The target was holo-[acyl-carrier-protein] synthase from Leuconostoc mesenteroides subsp. mesenteroides.

Target sequence: MIIGIGNDTEAISRVAEIVERQKSFITLILTPAERAAAAERKGKHQNEYIAGRFSAKEAFSKATGYGIGEKVQWQDIEILNEPNGRPVMKVKNFPYHTYVAITHSGDQVNTVVVIERLTLLEKMSIKLFPKRGVLS

Starting nanobody, numbered sequentially rather than by an antibody scheme: ELQLVESGGGLVQAGGSLTVSCAASGDVSGINTMGWSRQAPGKERELVAEIDSFGIINYADTVKGRFTISRDNAKNTLYLQMNSLKPEDTAMYYCAAVTETPGGHLSGHWGQGTQVTVSG

In silico complex, binder last:
């Protein structure tokens, strides 16, 4: 059952300015793996990556209806790409299934997060849908 | 390895009450959700009640208002308080838990079950 949906829009240039002024921003918002992935990118692509992850975590917060820092911390949320480039959100100690979509156009990134509650029996029988949101 | 042991089943008259318990031991880390299912003879296993790590509770419609699930985290014990019992509640009651690895894989764990029989 879908129990939450949230979206967020960020200006890539605004996030890039924050990153330049506040070195702690990246270490607060991004996990070590996300920071490593960001470091593999340069210029515009790096800025898009960082803004996308920040926006996706904001969309997650809206989908749950509570702020990050309460039940879920910034470092508990991790969005990495599969080999085909698809983003997958994982949330530590979070009992619900998450789906994420990230798009960008010009200076803007748009993100959507959907939260699905599976029943205990559904969780015990489901091997086809890991928490990364792979559909097949 | 995570182990689940149920207790408290038995024979009770219709309209009566009973509490079943599930003690979790071993590797209790990574528990995502715990709950109760039941299976009556000749029927499919059905969810009765569940509680997740955020404390959100879900009940089957057939038991809502009569059954209460709770968890004692200090004792790693799950409870099901069953009130206003009916003959239709007669079943083997199974404790279940879902654990999650850091990689996001889910594993299901079942107890051995405890019999609840409602007469009259």
């Amino acid at each position: 059952m879908i129990i939450g949906i949230g979206n967020d829009t960020e200006a890539i240039s605004r996030v890039a300015e924050i990153v330049e002024r506040q070195k702690s921003f990246i270490t607060l918002i991004l996990t070590p793996a996300e920071r490593a992935a960001a470091a593999e990118r340069k210029g515009k692509h790096q800025n898009e990556y960082i803004a996308g992850r920040f926006s996706a975590k904001e969309a997650f917060s809206k989908a749950t209806g509570y702020g990050i820092g309460e039940k879920v911390q910034w470092q508990d949320i991790e969005i990495l790409n599969e080999p085909n480039g698809r983003p997958v959100m994982k949330v530590k100690n979070f009992p619900y299934h998450t789906y994420v979509a990230i798009t960008h156009s010009g200076d803007q990134v748009n993100t959507v997060v959907v939260i699905e509650r599976l029943t205990l029996l559904e969780k015990m029988s489901i091997k086809l849908f890991p928490k990364r949101g792979v559909l097949s | 390895e995570l182990q689940l042991v149920e207790s408290g089943g038995g024979l009770v008259q219709a309209g009566g009450s009973l509490t079943v318990s599930c003690a979790a031991s071993g590797d209790v880390s990574g528990i995502n959700t715990m709950g109760w299912s039941r299976q009556a003879p000749g029927k499919e296993r059905e969810l009765v009640a569940e509680i997740d790590s955020f404390g959100i509770i879900n009940y089957a419609d057939t038991v809502k208002g009569r059954f209460t699930i709770s968890r004692d985290n200090a004792k790693n014990t799950l409870y099901l308080q069953m009130n206003s019992l009916k003959p239709e509640d007669t079943a083997m009651y199974y404790c279940a838990a879902v654990t999650e690895t850091p990689g996001g894989h889910l594993s299901g764990h079942w107890g051995q079950g405890t019999q609840v029989t409602v007469s009259g």

All structures and binding effects described here were computed, not measured.

The first mutant changed A to M at position 96 and G to R at position 103, both in CDR3. The alanine had rested against target L120 and M124, while the glycine had grazed target K90. With these changes in place, the binder was predicted to underperform the starting design, which remained the current lead. No reliable binding geometry emerged. Methionine may have crowded the target helix, but its effect could not be separated from the arginine's.

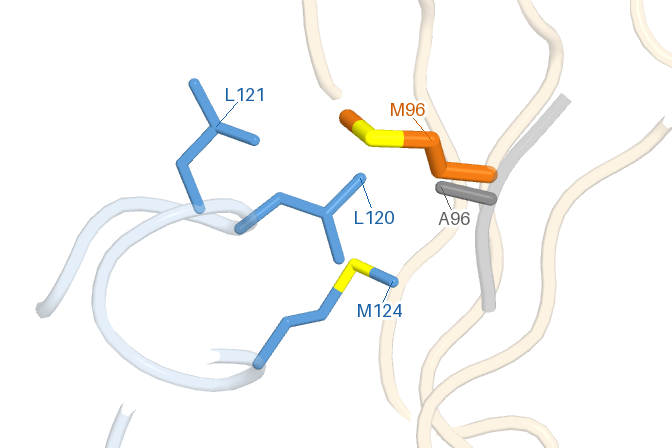
A to M at position 96, with the old side chain gray, the new one orange and target L120, L121 and M124 blue. Each close-up shows one of several predicted models, with close polar atoms joined by dashes; a bond that most other predictions lack is treated as absent in the text.

Next came N to D at position 32 (CDR1), F to E at position 54 (CDR2) and E to W at position 100 (CDR3). The asparagine had touched target P95 and hydrogen-bonded to K123, the phenylalanine had met target Y66, K71, F94 and P95, and the glutamate had brushed target F94. The predicted affinity trailed that of the current lead. The binder's placement was uncertain, though a charge would plausibly suit that largely nonpolar patch less than a ring.

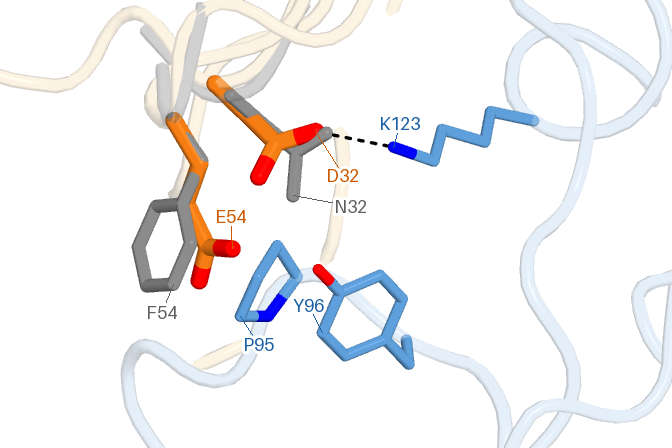
F to E at position 54 and N to D at position 32 near target P95, Y96 and K123, with the old binder overlaid on the new pose.

Another mutant combined M to I at position 34, I to T at position 56 and G to W at position 104. The methionine had grazed target L120, the isoleucine had skimmed target Y96 and R117, and the CDR3 glycine had lacked a steady partner. The computed verdict was a probable large improvement, and this became the current lead. Binder W104 lay across target D76, I77, E78, K90, V91 and K92, mostly strand residues, while binder I34 and T56 stayed marginal. The broad indole may have added an anchor, although no change was tested alone.

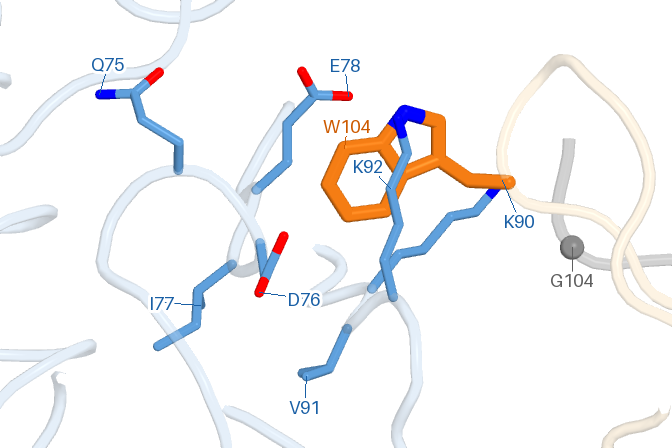
G to W at position 104, with target Q75 to E78 and K90 to V91 and K92.

N to D at position 32 was then paired with F to W at position 54. The asparagine had hydrogen-bonded to target K123 and the F94 backbone, and the phenylalanine had touched target K71, F94, P95 and Y96. So changed, the modelled binder appeared weaker than the current lead. Binder D32 formed a salt bridge with target K123, and binder W54 reached target Y66 and V72 and bonded to the N93 backbone. However, aspartate lacks asparagine's hydrogen-bond donor, and losing the bond to target F94, along with some packing against L120, may have outweighed those gains.

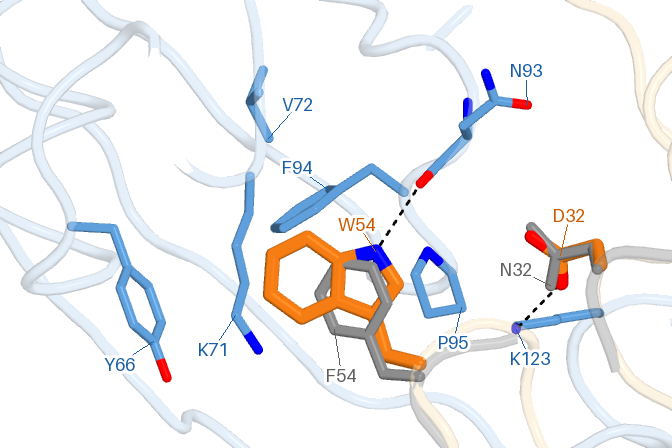
F to W at position 54 and N to D at position 32, with target Y66, K71, V72, N93 to P95 and K123.

The next changes were E to N at position 50, A to N at position 96 and E to F at position 100. Binder E50 had touched target T119 and bonded to the L120 backbone, the alanine had met target L120 and M124, and binder E100 had touched target K92 and bonded to the N93 backbone. The expected affinity fell far below the current lead's, and no dependable pose emerged. Possible causes were lost backbone bonds and a polar amide placed against hydrophobic residues.

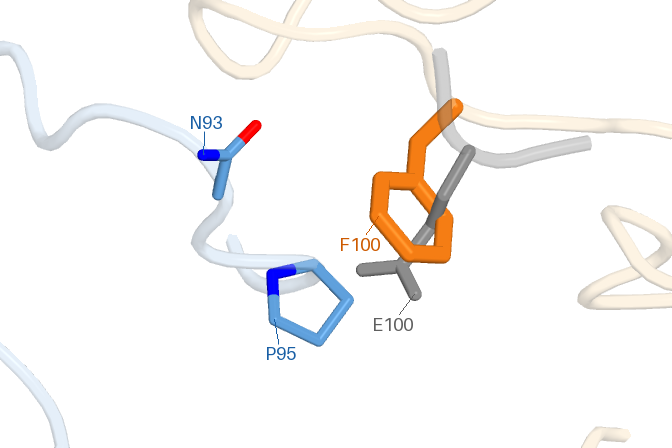
E to F at position 100 near target N93 and P95, with the old binder overlaid on the new pose.

F to D at position 54 and G in place of W at position 104 altered the residues facing, respectively, the target loop around P95 and the strands around I77 and V91. The prediction was a probable large impairment. The complex could not be placed with confidence, perhaps because two aromatic contact surfaces disappeared together.

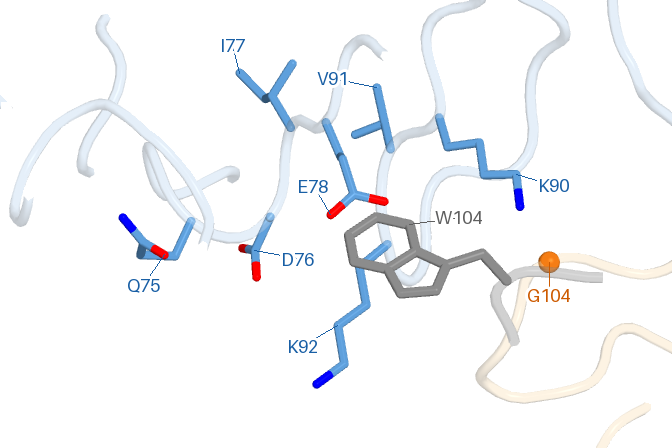
W to G at position 104, with target D76 to E78 and K90 to K92.

Another mutant carried T to I at position 56, E to W at position 100 and W to G at position 104. The threonine had grazed target Y96, the glutamate had engaged target K92 and N93, and the tryptophan had covered the strands. With these changes, the binder was predicted to fall far short of the current lead. Binder W100 met target N93, F94 and P95, but binder G104 and I56 made only glancing contacts. A tryptophan on the loop apparently could not replace one on the strands.

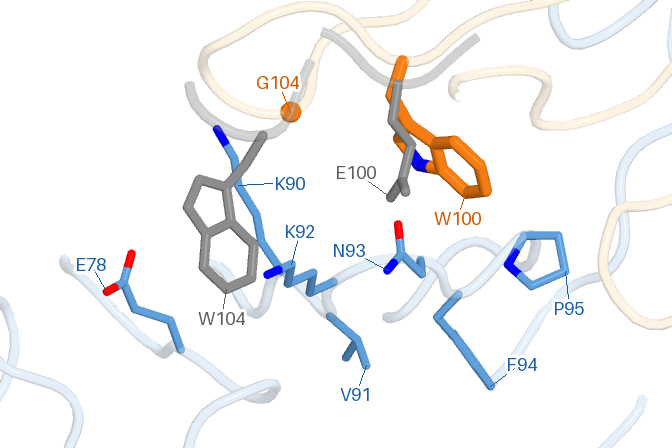
W to G at position 104 and E to W at position 100, with target E78 and K90 to P95.

In CDR2, S to M at position 53 accompanied T to I at position 56. The old residues had only brushed target P95 and Y96, respectively. The predicted affinity exceeded that of the current lead, and both changes were kept. Binder M53 settled against target N93, F94 and P95, while the restored isoleucine skimmed target Y96 and R117. Methionine's long, flexible chain may have covered surface beyond serine's reach, though the gain belonged to the pair.

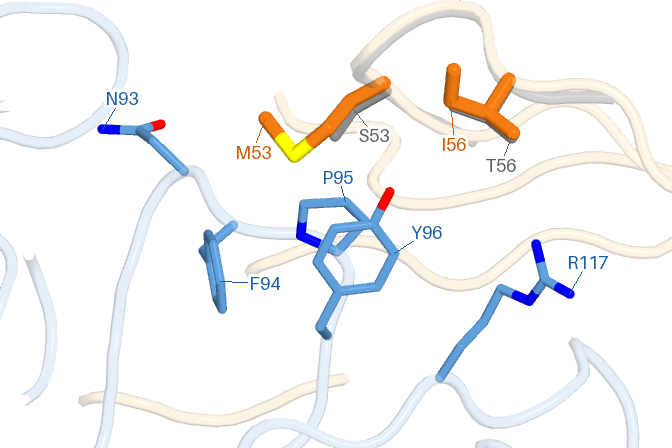
S to M at position 53 and T to I at position 56, with target N93 to Y96 and R117.

Next were N to D at position 32, W to G at position 104 and H to T at position 105. The asparagine had bonded to target F94 and K123, the tryptophan had spanned target T31 and the strands, and the histidine had had no stable contact. The computed effect was a probable severe impairment. Binder D32 formed salt bridges with target K123 and K131, but the strand contacts and the bond to F94 vanished. Such charge pairs, which compete with water, apparently could not compensate.

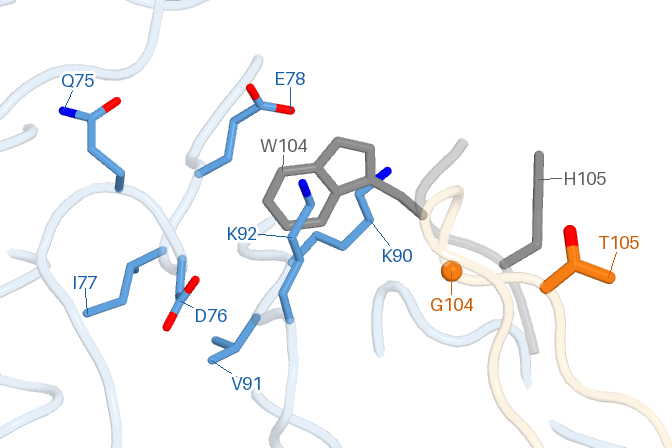
W to G at position 104 and H to T at position 105, with target Q75 to E78 and K90 to K92.

E to Q at position 50 and D to I at position 52 replaced two CDR2 acids. The glutamate had engaged target T119 and the L120 backbone, and the aspartate had touched target P95. With both changes, the modelled binder appeared much weaker than the current lead. Its pose was unresolved, so a need for either carboxylate remained only a plausible explanation.

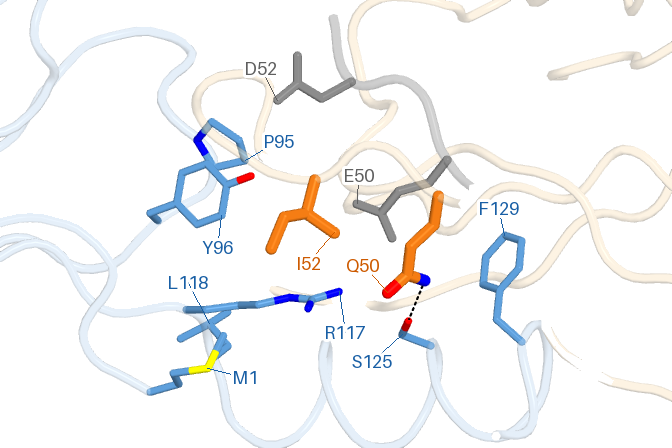
E to Q at position 50 and D to I at position 52, with target residues including P95, Y96, R117 and L118.

M to K at position 53 came with H to Y at position 109. The methionine had lain along target N93 to P95, and the histidine had grazed target M124. The expected affinity trailed the current lead's by a wide margin. Binder K53 hydrogen-bonded to target N93 but lost F94, while binder Y109 stayed peripheral. Binder N32 also lost its bond to target F94, suggesting that a charge here may have unsettled neighbouring contacts.

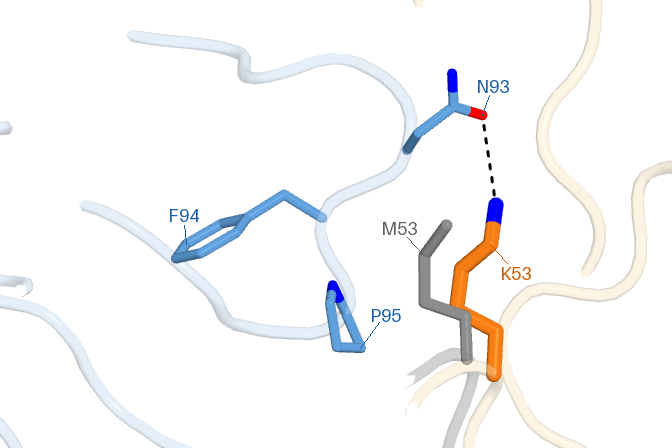
M to K at position 53, with target N93, F94 and P95.

F to Y at position 54 was combined with H to S at position 105. The phenylalanine had touched target K71, F94, P95 and Y96, whereas the histidine had lacked a steady partner. The prediction was a probable slight improvement, making this the current lead. Binder Y54 kept the ring's contacts and added a hydrogen bond to the target N93 backbone, while binder S105 remained unengaged. That bond could explain the small gain, though a contribution from serine was not excluded.

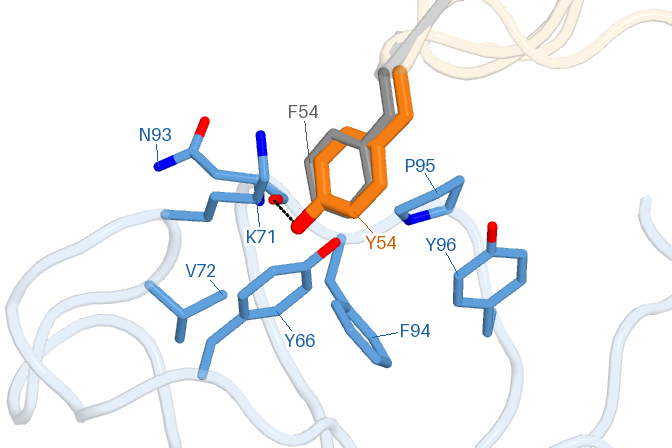
F to Y at position 54, with target Y66, K71, V72 and N93 to Y96.

N to W at position 32 and M to W at position 53 followed. The asparagine had bonded to target F94 and K123, and the methionine had covered target N93 to P95. With both tryptophans, the binder was predicted to underperform the current lead badly. No trustworthy pose emerged, possibly because two bulky rings crowded the same loop.

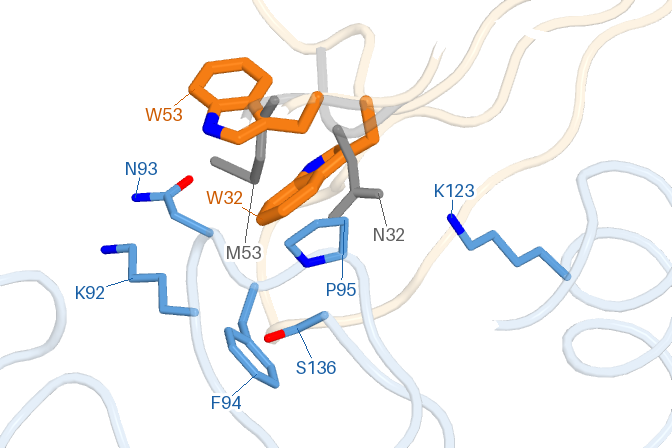
N to W at position 32 and M to W at position 53, with target K92 to P95, K123 and S136.

Another mutant joined N to D at position 32, Y to D at position 54 and W to G at position 104. The asparagine and tyrosine had bonded to the target backbone at F94 and N93, respectively, and the tryptophan had covered the strands. The computed affinity lay far below the current lead's. The binding geometry was uncertain, plausibly because the holds on both loop and strands were removed.

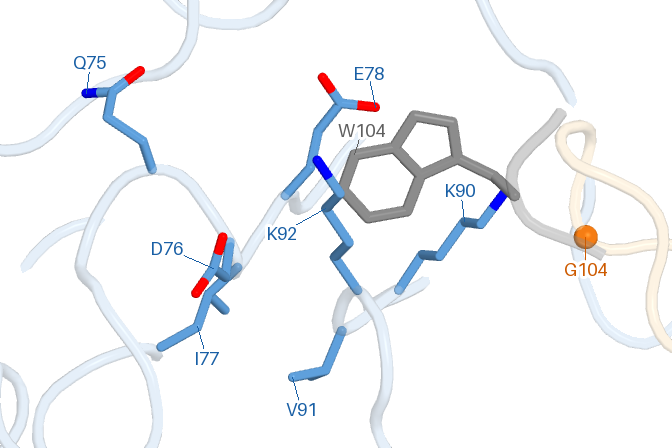
W to G at position 104, beside target Q75 to E78 and K90 to K92.

M to S at position 53 and W to G at position 104 replaced residues lying on target N93 to P95 and on the strands, respectively. The modelled result was a probable large impairment. Binder S53 only skimmed the loop, binder G104 had no lasting contact, and binder N32 and Y54 lost their bonds to the target backbone. The larger side chains may therefore also have held other residues in position.

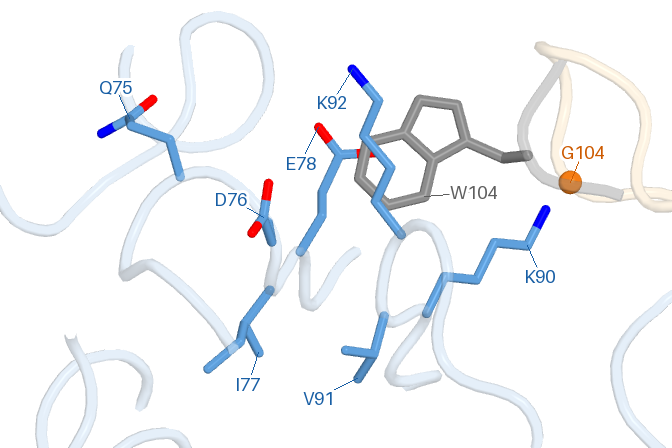
W to G at position 104, shown with target D76 to E78 and K90 to K92.

N to D at position 32 was also tried with T to W at position 33 and A to F at position 96. The asparagine and threonine had hydrogen-bonded to target K123, and the threonine and alanine had touched target L120. With these changes, the binder was expected to be far weaker than the current lead. It found no convincing pose, perhaps because the rings crowded the helix and displaced those bonds.

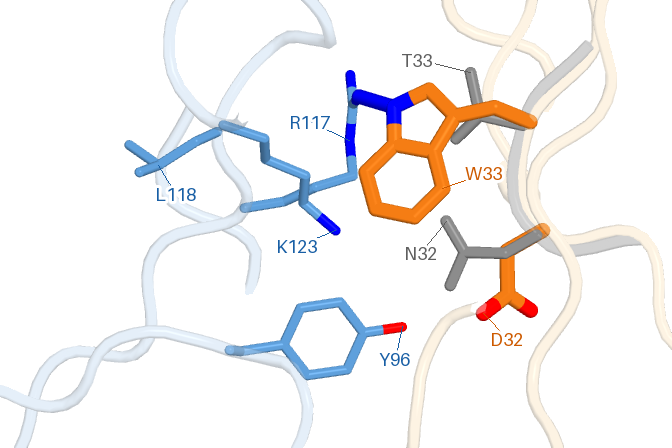
T to W at position 33 and N to D at position 32 near target Y96, R117, L118 and K123, with the old binder overlaid on the new pose.

The best design carried M to I at position 34, S to M at position 53, F to Y at position 54, G to W at position 104 and H to S at position 105. It had a confidently modelled interface and was predicted to bind far better than the starting nanobody.

Final sequence: ELQLVESGGGLVQAGGSLTVSCAASGDVSGINTIGWSRQAPGKERELVAEIDMYGIINYADTVKGRFTISRDNAKNTLYLQMNSLKPEDTAMYYCAAVTETPGWSLSGHWGQGTQVTVSG

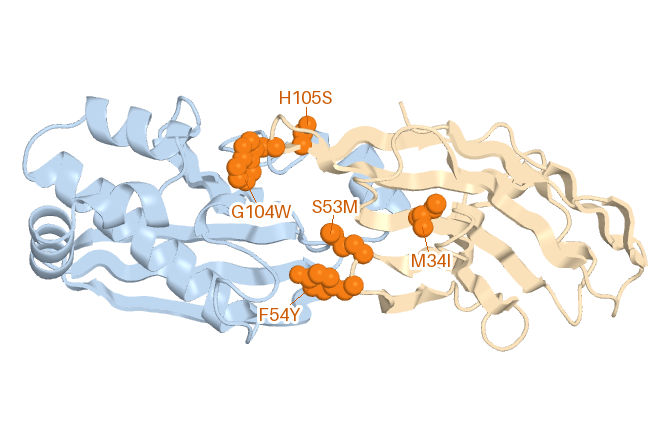
The final complex, with the target pale blue, the binder pale orange and side chains differing from the start as orange spheres.

The predictions favored a binder that held three parts of this target. On the strands, they favored tryptophan at binder position 104: every mutant restoring glycine fared far worse, although each carried other changes. On the target loop from N93 to Y96, they favored a flexible, nonpolar methionine at binder position 53, tyrosine or phenylalanine at 54, and hydrogen bonds to the backbone from binder N32 and E100. Around the target helix bearing L120, they favored keeping the binder's small T33 and A96, hydrogen-bonding E50 and hydrophobic L47, V98, L106 and W110.

The disfavored mutants included those with aspartate at binder position 32, an acid at 54, lysine at 53, bulky residues at 32, 33, 96 or 100, or neutral residues at both 50 and 52. Because the changes came in groups, these were cautions rather than individual verdicts. Overall, the predictions preferred broad packing supported by backbone hydrogen bonds to extra salt bridges.